# Fitting a nanobody to a FimD/PapC C-terminal domain

This site posed a problem of mixed chemistry. Its strands and loops placed aromatic rings and glycines beside two arginines and a glutamate, so a binder had to cover hydrophobic surface while accommodating charges that are costly to bury. The target was a FimD/PapC C-terminal domain-containing protein from Gammaproteobacteria, possibly a single domain of it.

Target sequence: MKFETDQRRPFQLRAQRADGAPLPFGAEVKDENDRSVGFVGQASVLYLRAEQPPTALTVQLRDGRCHIAKPTLALDASPGVCR

Starting nanobody (VHH): DVQLVESGGGLVQAGGSLRVSCAASGRTSSIGYMGWFRQAPGKEREFVAAISRSSGSTYYADSVKGRFTISRDSAKNTVYLQMNSLKPEDTAVYYCAALDIDFPPAVGRLIMYLYWGQGTQVTVSS

A model of the two together, with the target as the first chain:
Amino acid sequence: MKFETDQRRPFQLRAQRADGAPLPFGAEVKDENDRSVGFVGQASVLYLRAEQPPTALTVQLRDGRCHIAKPTLALDASPGVCR
Amino acid sequence: DVQLVESGGGLVQAGGSLRVSCAASGRTSSIGYMGWFRQAPGKEREFVAAISRSSGSTYYADSVKGRFTISRDSAKNTVYLQMNSLKPEDTAVYYCAALDIDFPPAVGRLIMYLYWGQGTQVTVSS
């Protein structure tokens, strides 16, 4: 039986809030189609799993959300800024 | 590039016990957790149990805690699920899964698991 998650690829990036603060540990991350693709881990590293590289990310916060446009999905790139 | 093969499923009477196994091969050094999910007919796949490759820490769904025990043989990259006091509601296909990062909040999160076995049927008769 083919399971949809068998086609997912791993992606990671560092990210921060607009003021430079880290994103909250454990926060859920969604892609441009509002599908859950991962979570915020230690040191504000986003751990993502998706079939295709996301083109935008939304981080779910306690009382809102912030947006990362056109993320570079690499740990050694400049941090993505979540606005 | 991680392959998982389950074995040990079958038919058992309520109150009985069954042990299922999962053998990992391929790039097993990248595995952070190995564990089990299950899916009953008409229901969503749900977390059952997982064990950390590095620390041996174990994690259980509330519905199985105290009845199921997960263990491992790291020399063979094999994980076992000992299922005791089985109930008809434990009837499901049991899937082995591997999580390739050591990140505890992801342990019970189905979307984070990239590697899956083909599943083994467990049927508990009343």
């Amino acid at each position: 039986m083919k399971f949809e998650t068998d086609q997912r690829r791993p992606f990671q990036l560092r990210a921060q809030r607009a003021d430079g603060a880290p994103l909250p540990f454990g926060a859920e991350v969604k892609d441009e189609n509002d599908r859950s693709v991962g979570f915020v881990g230690q040191a504000s590293v986003l751990y993502l799993r998706a079939e295709q590289p996301p083109t935008a990310l939304t981080v779910q916060l306690r009382d809102g959300r912030c947006h990362i446009a056109k993320p570079t999905l690499a740990l050694d790139a400049s941090p993505g800024v979540c606005r | 590039d991680v392959q998982l093969v389950e074995s040990g499923g079958g038919l058992v009477q309520a109150g009985g016990s069954l042990r299922v196994s999962c053998a990992a091969s391929g790039r097993t050094s990248s595995i952070g957790y190995m564990g089990w999910f299950r899916q009953a007919p008409g229901k969503e796949r749900e977390f059952v149990a997982a064990i950390s490759r590095s620390s041996g820490s174990t994690y259980y769904a509330d519905s199985v805690k105290g009845r199921f025990t997960i263990s491992r043989d790291s020399a063979k990259n094999t994980v076992y699920l000992q299922m005791n006091s089985l109930k008809p509601e434990d009837t499901a296909v049991y899937y082995c899964a591997a999580l390739d990062i050591d990140f505890p909040p992801a342990v019970g999160r189905l979307i984070m698991y990239l590697y899956w076995g083909q599943g083994t049927q467990v049927t508990v008769s009343s």

The structures and all effects on binding described here came from computational prediction, not from experiments. Residues are numbered sequentially along each chain, without an antibody numbering scheme.

The starting binder engaged the target mostly through its CDR3 loop, with framework residues R45 and W116 also resting on target F3. Every swap fell in CDR3. Each round was made from, and compared with, the best design up to that point, called the parent.

## Round 1: F103Q + M112Y

Binder F103 lay against target F25, F39 and G41. Binder M112 touched target F39, Y47 and R49 and made a backbone hydrogen bond to R49. With both swapped, predicted binding was weaker. The variant could not be placed reliably on the target, and the effect of a polar glutamine could not be separated from that of a bulkier tyrosine.

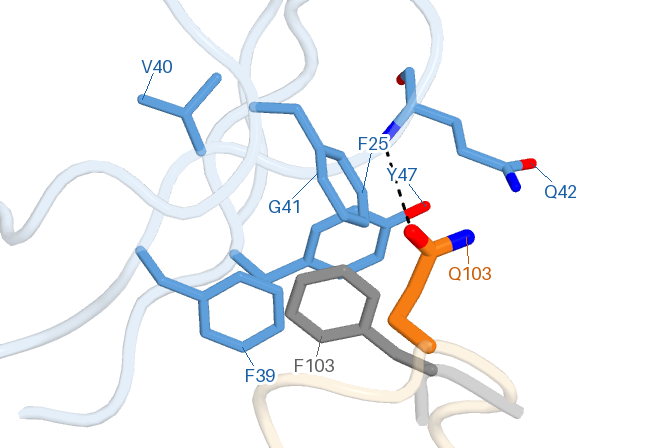
F103Q, with the old side chain in gray, the new one in orange and target residues, including F25, F39 and Y47, in blue. Throughout, dashed lines are the polar contacts of just the one model drawn; only those that persist from model to model count as bonds in the text.

## Round 2: I111P + Y113Q

Binder I111 contacted target R8, S36 and V37, with a backbone hydrogen bond to R8, while binder Y113 only grazed target T5. The pair was predicted to be strongly deleterious, and no dependable binding mode emerged. Proline restricts the backbone and lacks an amide hydrogen, but losing the tyrosine could equally have been responsible.

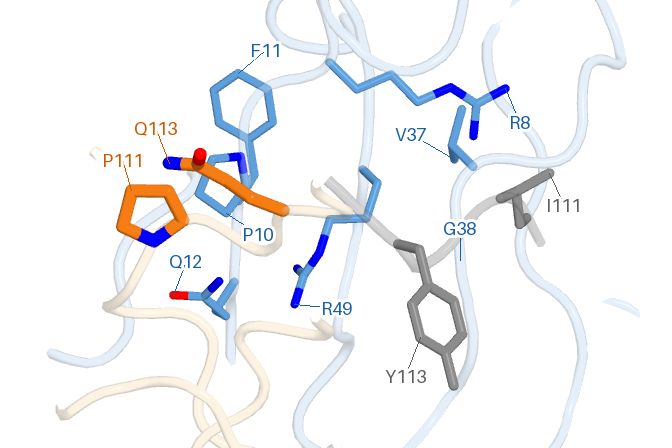
I111P + Y113Q laid onto the parent's pose, near target R8, P10, V37 and R49.

## Round 3: I111M

Methionine replaced the isoleucine that sat against target R8, S36 and V37. The swap was predicted to be neutral and was not kept. M111 retained the backbone hydrogen bond to target R8 and now leaned on V37 and G38, apparently trading one patch of contact for a comparable one.

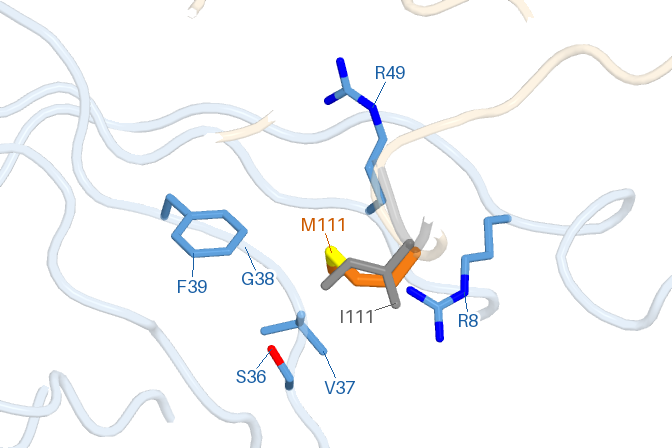
I111M beside target R8, S36, V37 and G38.

## Round 4: Y113V

Binder Y113, in marginal contact with target T5, was swapped alone for valine. The result was a far poorer predicted binder, with no reliable placement on the target. So slight a contact did not explain the loss. The tyrosine may have supported the shape of CDR3, which would also fit round 2.

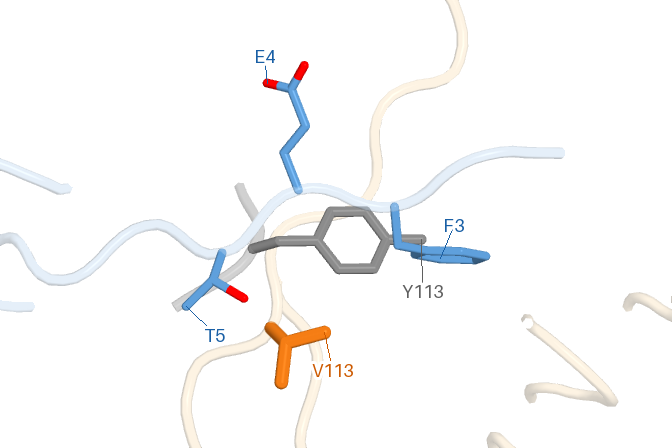
Y113V with target F3, E4 and T5.

## Round 5: R109Q + L110G

Binder R109 rested on target F39, and binder L110 on target T5. Swapping both left predicted binding about the same, and the parent stayed. Q109 still reached F39, whereas G110 had no lasting contact. Unless the two effects cancelled, the leucine had contributed little.

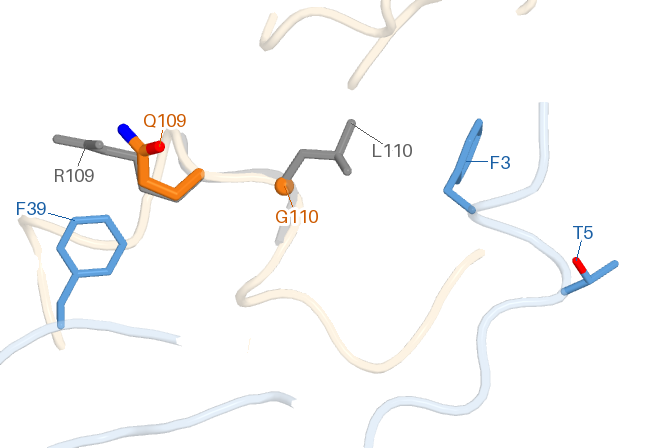
R109Q + L110G near target F3, T5 and F39.

## Round 6: D100G

Glycine replaced binder D100, which formed a salt bridge with target R49. This was predicted to weaken binding greatly, and the bound arrangement became uncertain. The swap removed the arginine's charge partner and probably loosened the loop as well.

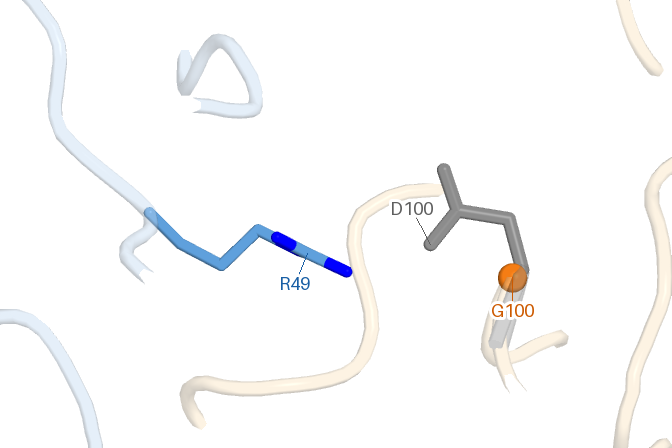
D100G laid onto the parent's pose, with target R49.

## Round 7: F103L

The ring of binder F103, lying on target F25, F39 and G41, gave way to leucine. Predicted binding was stronger, and the variant became the parent. L103 touched target F39, Q42 and Y47. Elsewhere, binder I101 reached target R49, and binder P105 and A106 met target F39. A smaller side chain that was still hydrophobic seemed to let the surrounding loop settle closer.

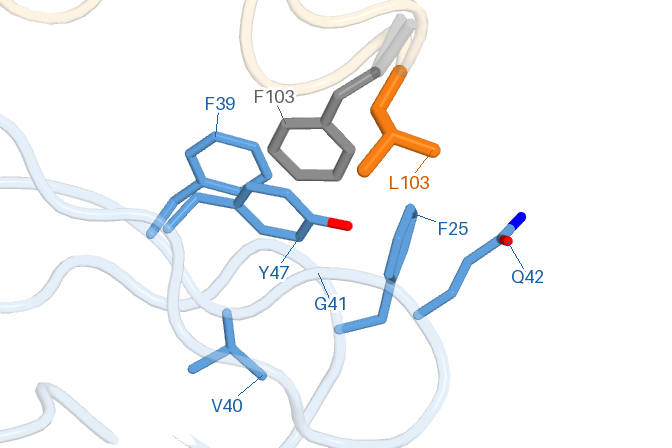
F103L among target F25, F39, G41, Q42 and Y47.

## Round 8: L114V

Binder L114 spanned target R8, P10 and R49. Shortening it to valine gave a poorer predicted binder. V114 kept only R49, and binder I101 lost its own contact with that arginine. Valine probably lacked the reach to cover the target's proline and both arginines at once.

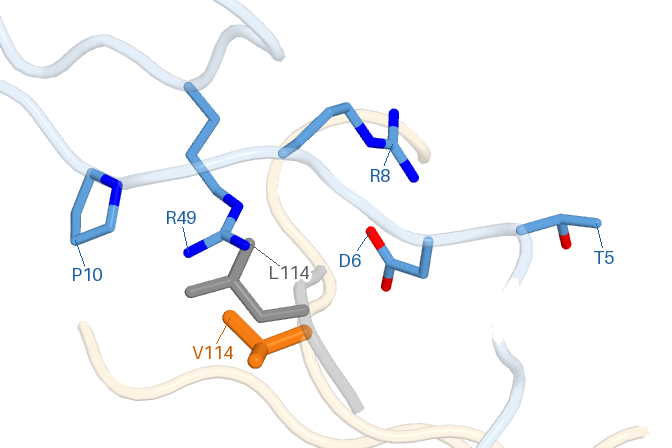
L114V facing target R8, P10 and R49.

## Round 9: R109L

In this parent, binder R109 lay on target F39 and hydrogen-bonded to the backbone of target G26. Leucine in its place was predicted to be deleterious. L109 preserved the F39 contact, but its side chain could not donate a hydrogen bond. Together with the tolerated glutamine of round 5, this suggested a preference for a polar tip.

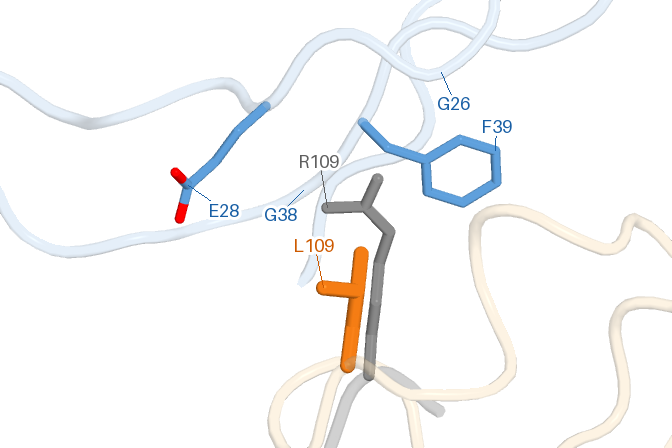
R109L near target G26, E28 and F39.

## Round 10: I111T

Binder I111, still against target R8, S36 and V37, became the smaller, more polar threonine. The swap was predicted to be beneficial and was carried forward with F103L. T111 touched only target R8, but binder R109 gained a salt bridge with target E28, and binder M112 reached target G38. Binder L103 meanwhile left target F39 and Q42. The benefit may have come from this rearrangement, particularly the new charge pair, since the threonine's own contacts did not account for it.

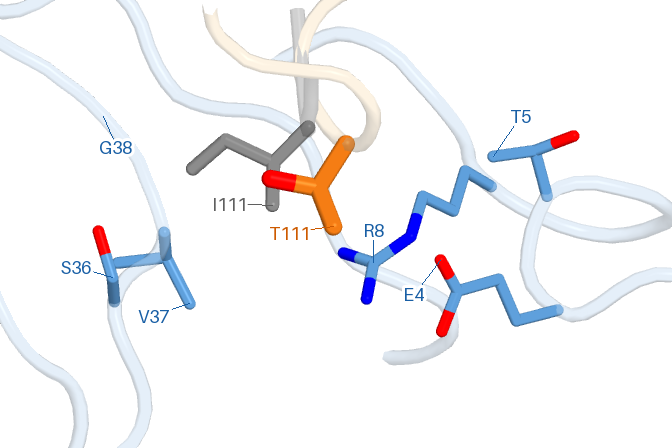
I111T with target R8, S36, V37 and G38.

## Round 11: L110V + T111F

Binder L110 now only brushed target T5, and binder T111 rested on target R8. The two swaps were predicted to strengthen binding greatly, and both entered the parent. V110 remained marginal, while F111 spread across target R8, S36, V37 and G38. Binder M112 regained its backbone hydrogen bond to target R49 and left G38, and binder W116 lost its hydrogen bond to target T5. An aromatic ring suits the flat surface that a glycine leaves exposed, making F111 a plausible contributor, but neither swap was tested alone.

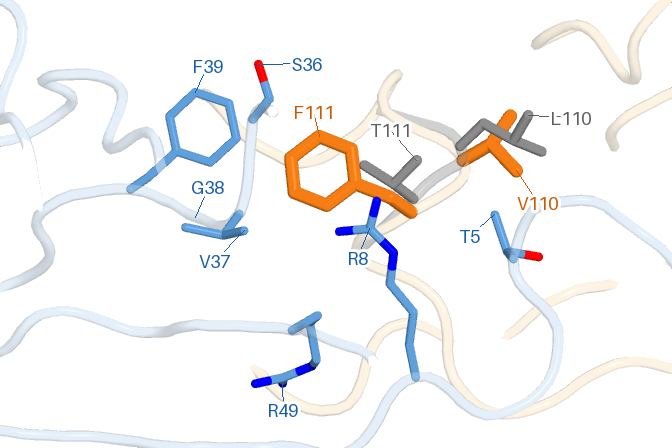
L110V + T111F alongside target T5, R8, S36, V37 and G38.

## Round 12: P104A

Alanine replaced binder P104, which skimmed target F25. Predicted binding was essentially unchanged, so the proline stayed. A104 made no persistent contact, suggesting that neither the proline's rigidity nor its light touch on the target mattered much.

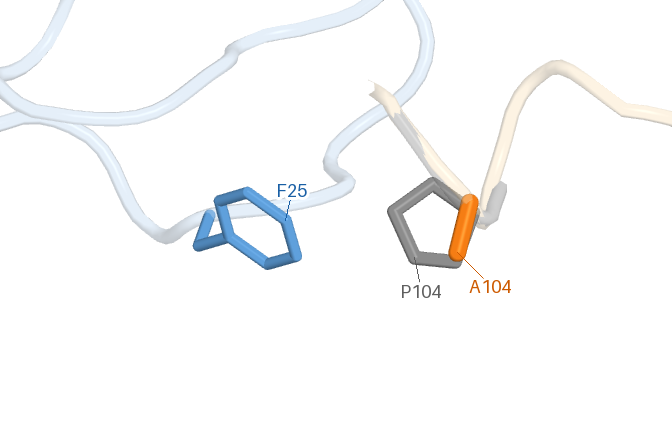
P104A near target F25.

## Round 13: P105K + R109W

Binder P105 covered target F25, G26 and F39, and binder R109 paired with target E28 while lying on F39. The double swap made a much poorer predicted binder. K105 kept G26 and F39, and W109 kept only F39. Binder L103 also shifted from target Y47 to G41, and binder P104 settled on target F25. The lost salt bridge was a likely cost, although the lysine's share could not be isolated.

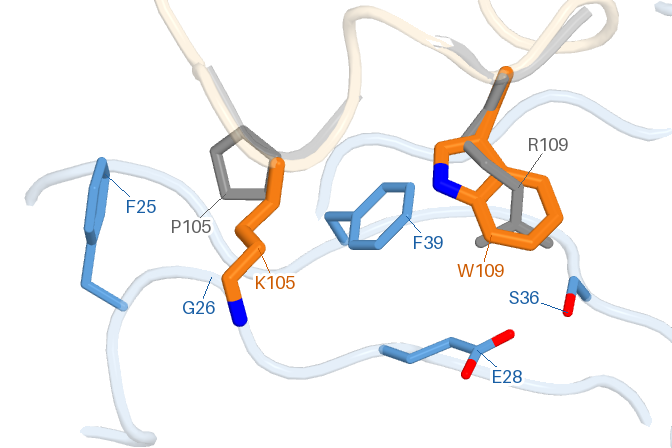
P105K + R109W with target F25, G26, E28 and F39.

## Round 14: P105Q

The same proline, on target F25, G26 and F39, was swapped alone for glutamine. This was predicted to be neutral, and the parent was retained. Q105 touched all three residues, while binder P104 gained target F25 and binder L103 lost target Y47. Covering this patch apparently did not require a proline ring.

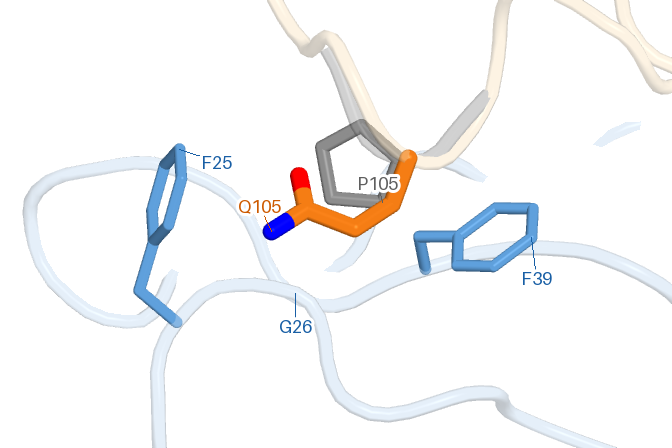
P105Q against target F25, G26 and F39.

## Round 15: D100G + P105R

These swaps replaced binder D100, the partner of target R49, and binder P105, which sat on target F25, G26 and F39. Predicted binding was far weaker, and no trustworthy complex was obtained. D100G had been very costly alone in round 6 and may have sufficed here, leaving the effect of the new arginine unknown.

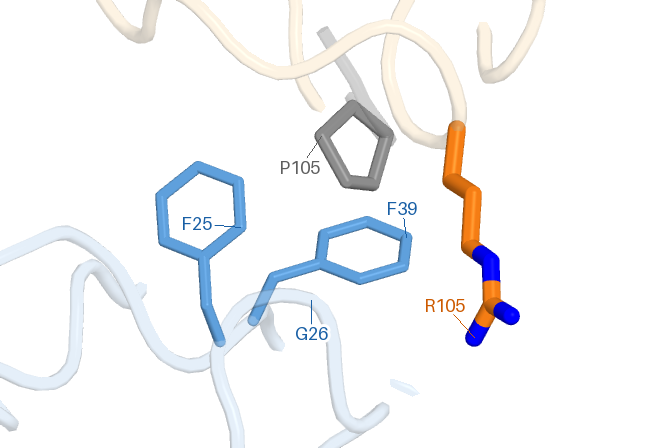
P105R near target F25, G26 and F39.

## Round 16: D100T

Threonine took the place of the aspartate bridged to target R49. The swap was predicted to weaken binding sharply. T100 found no stable contact, and the losses spread: binder L103 left target Y47, binder P105 left target F25, and binder M112 lost its backbone hydrogen bond to R49. Since threonine and glycine both fared badly, the missing negative charge was a likelier cause than added flexibility.

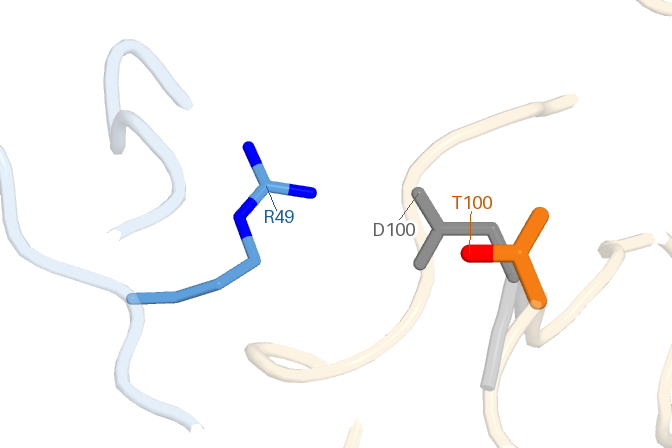
D100T beside target R49.

## Round 17: P104I

Binder P104, at the fringe of target F25, became isoleucine. Predicted binding was weaker. I104 had no consistent contact, but neither had the neutral alanine, so contacts did not explain the difference. A bulky, β-branched residue may have suited this bend of the loop less well.

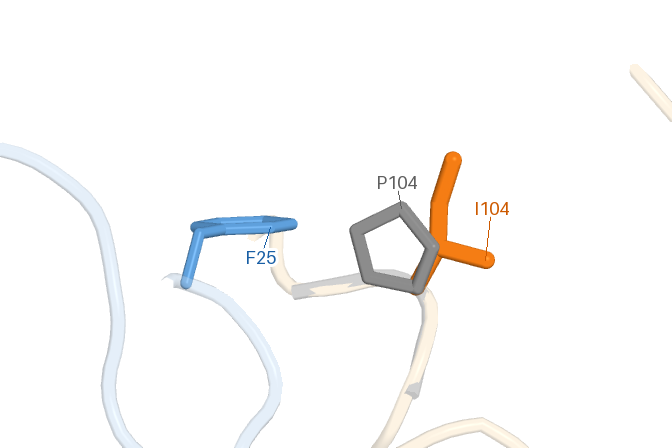
P104I with target F25.

## Round 18: F111S + M112F

Binder F111 covered target R8, S36, V37 and G38, and binder M112 touched target F39 and R49, with a backbone hydrogen bond to the latter. The combination was predicted to be highly deleterious. S111 held only R8, whereas F112 kept the methionine's interactions and added target G38 and Y47. Lost coverage at 111 or crowding at 112 could have been responsible, and the two were not separated.

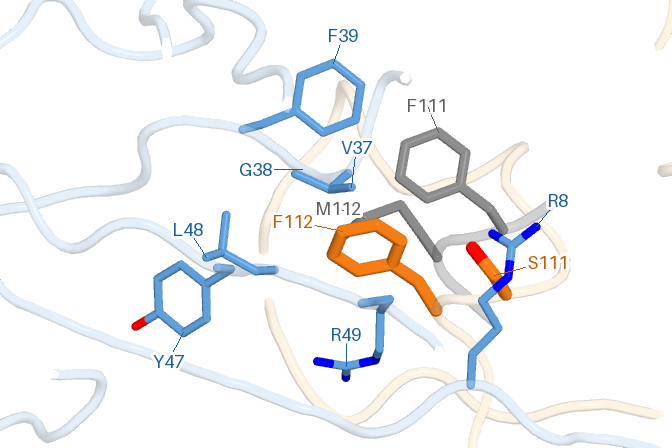
F111S + M112F among target R8, G38, F39, Y47 and R49.

## Round 19: L103F

Binder L103, now against target F25 and Y47, was returned to the original phenylalanine. The variant was a far poorer predicted binder and was set aside. F103 touched target F25, F39, V40 and G41 but not Y47. As round 7 had suggested, the ring probably fitted this loop less well than leucine, despite its broad contact.

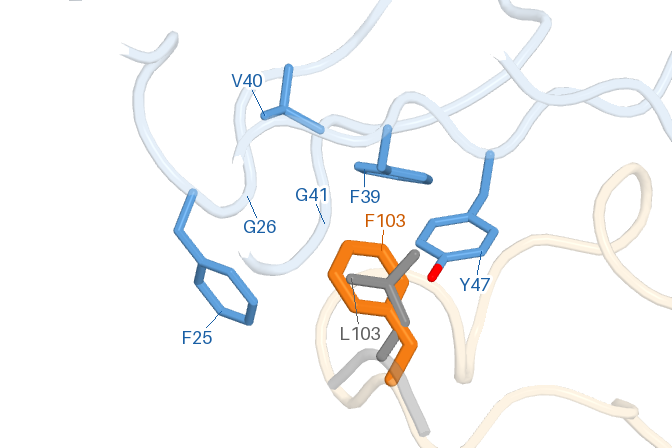
L103F with target F25, F39, V40, G41 and Y47.

## The best design

The best design came from round 11. It carried F103L + L110V + I111F relative to the start and was a far better predicted binder, with a confidently modelled interface.

Final sequence: DVQLVESGGGLVQAGGSLRVSCAASGRTSSIGYMGWFRQAPGKEREFVAAISRSSGSTYYADSVKGRFTISRDSAKNTVYLQMNSLKPEDTAVYYCAALDIDLPPAVGRVFMYLYWGQGTQVTVSS

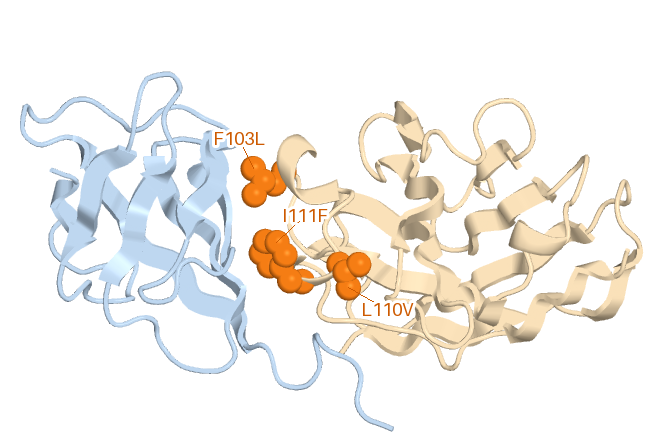
The whole final complex, with the target in pale blue, the binder in pale orange and side chains that differ from the start as orange spheres.

## What this target wants from a binder

The predictions favored hydrophobic coverage held between two charge pairs. Binder D100 paired with target R49, and every variant without it suffered heavily. Binder R109 lay on target F39 and paired with E28. Variants with hydrophobic residues there fared worse, although glutamine was tolerated in a double swap before that bridge formed.

Among the binder's nonpolar positions, the predictions preferred leucine to phenylalanine at 103, beside target F25 and Y47, and leucine to valine at 114, across target R8, P10 and R49. Position 111 followed no simple size rule: threonine improved on isoleucine, and phenylalanine, together with V110, did best. Binder M112 supplied packing and a backbone hydrogen bond to target R49. Aromatic replacements there appeared only in double swaps, both unfavorable. Binder I101 on target Y47, binder A106 on target F39, and framework Q39, R45 and Y95 around target F3 also belonged to the interface but were never varied.

The binder had some latitude for alanine at 104 and glutamine at 105. The predictions argued against removing either charge pair, placing isoleucine at 104, or replacing Y113 merely because it hardly met the target. They also gave no automatic reward for a larger side chain that touched more residues, and seemed instead to favor those that let the whole loop fit.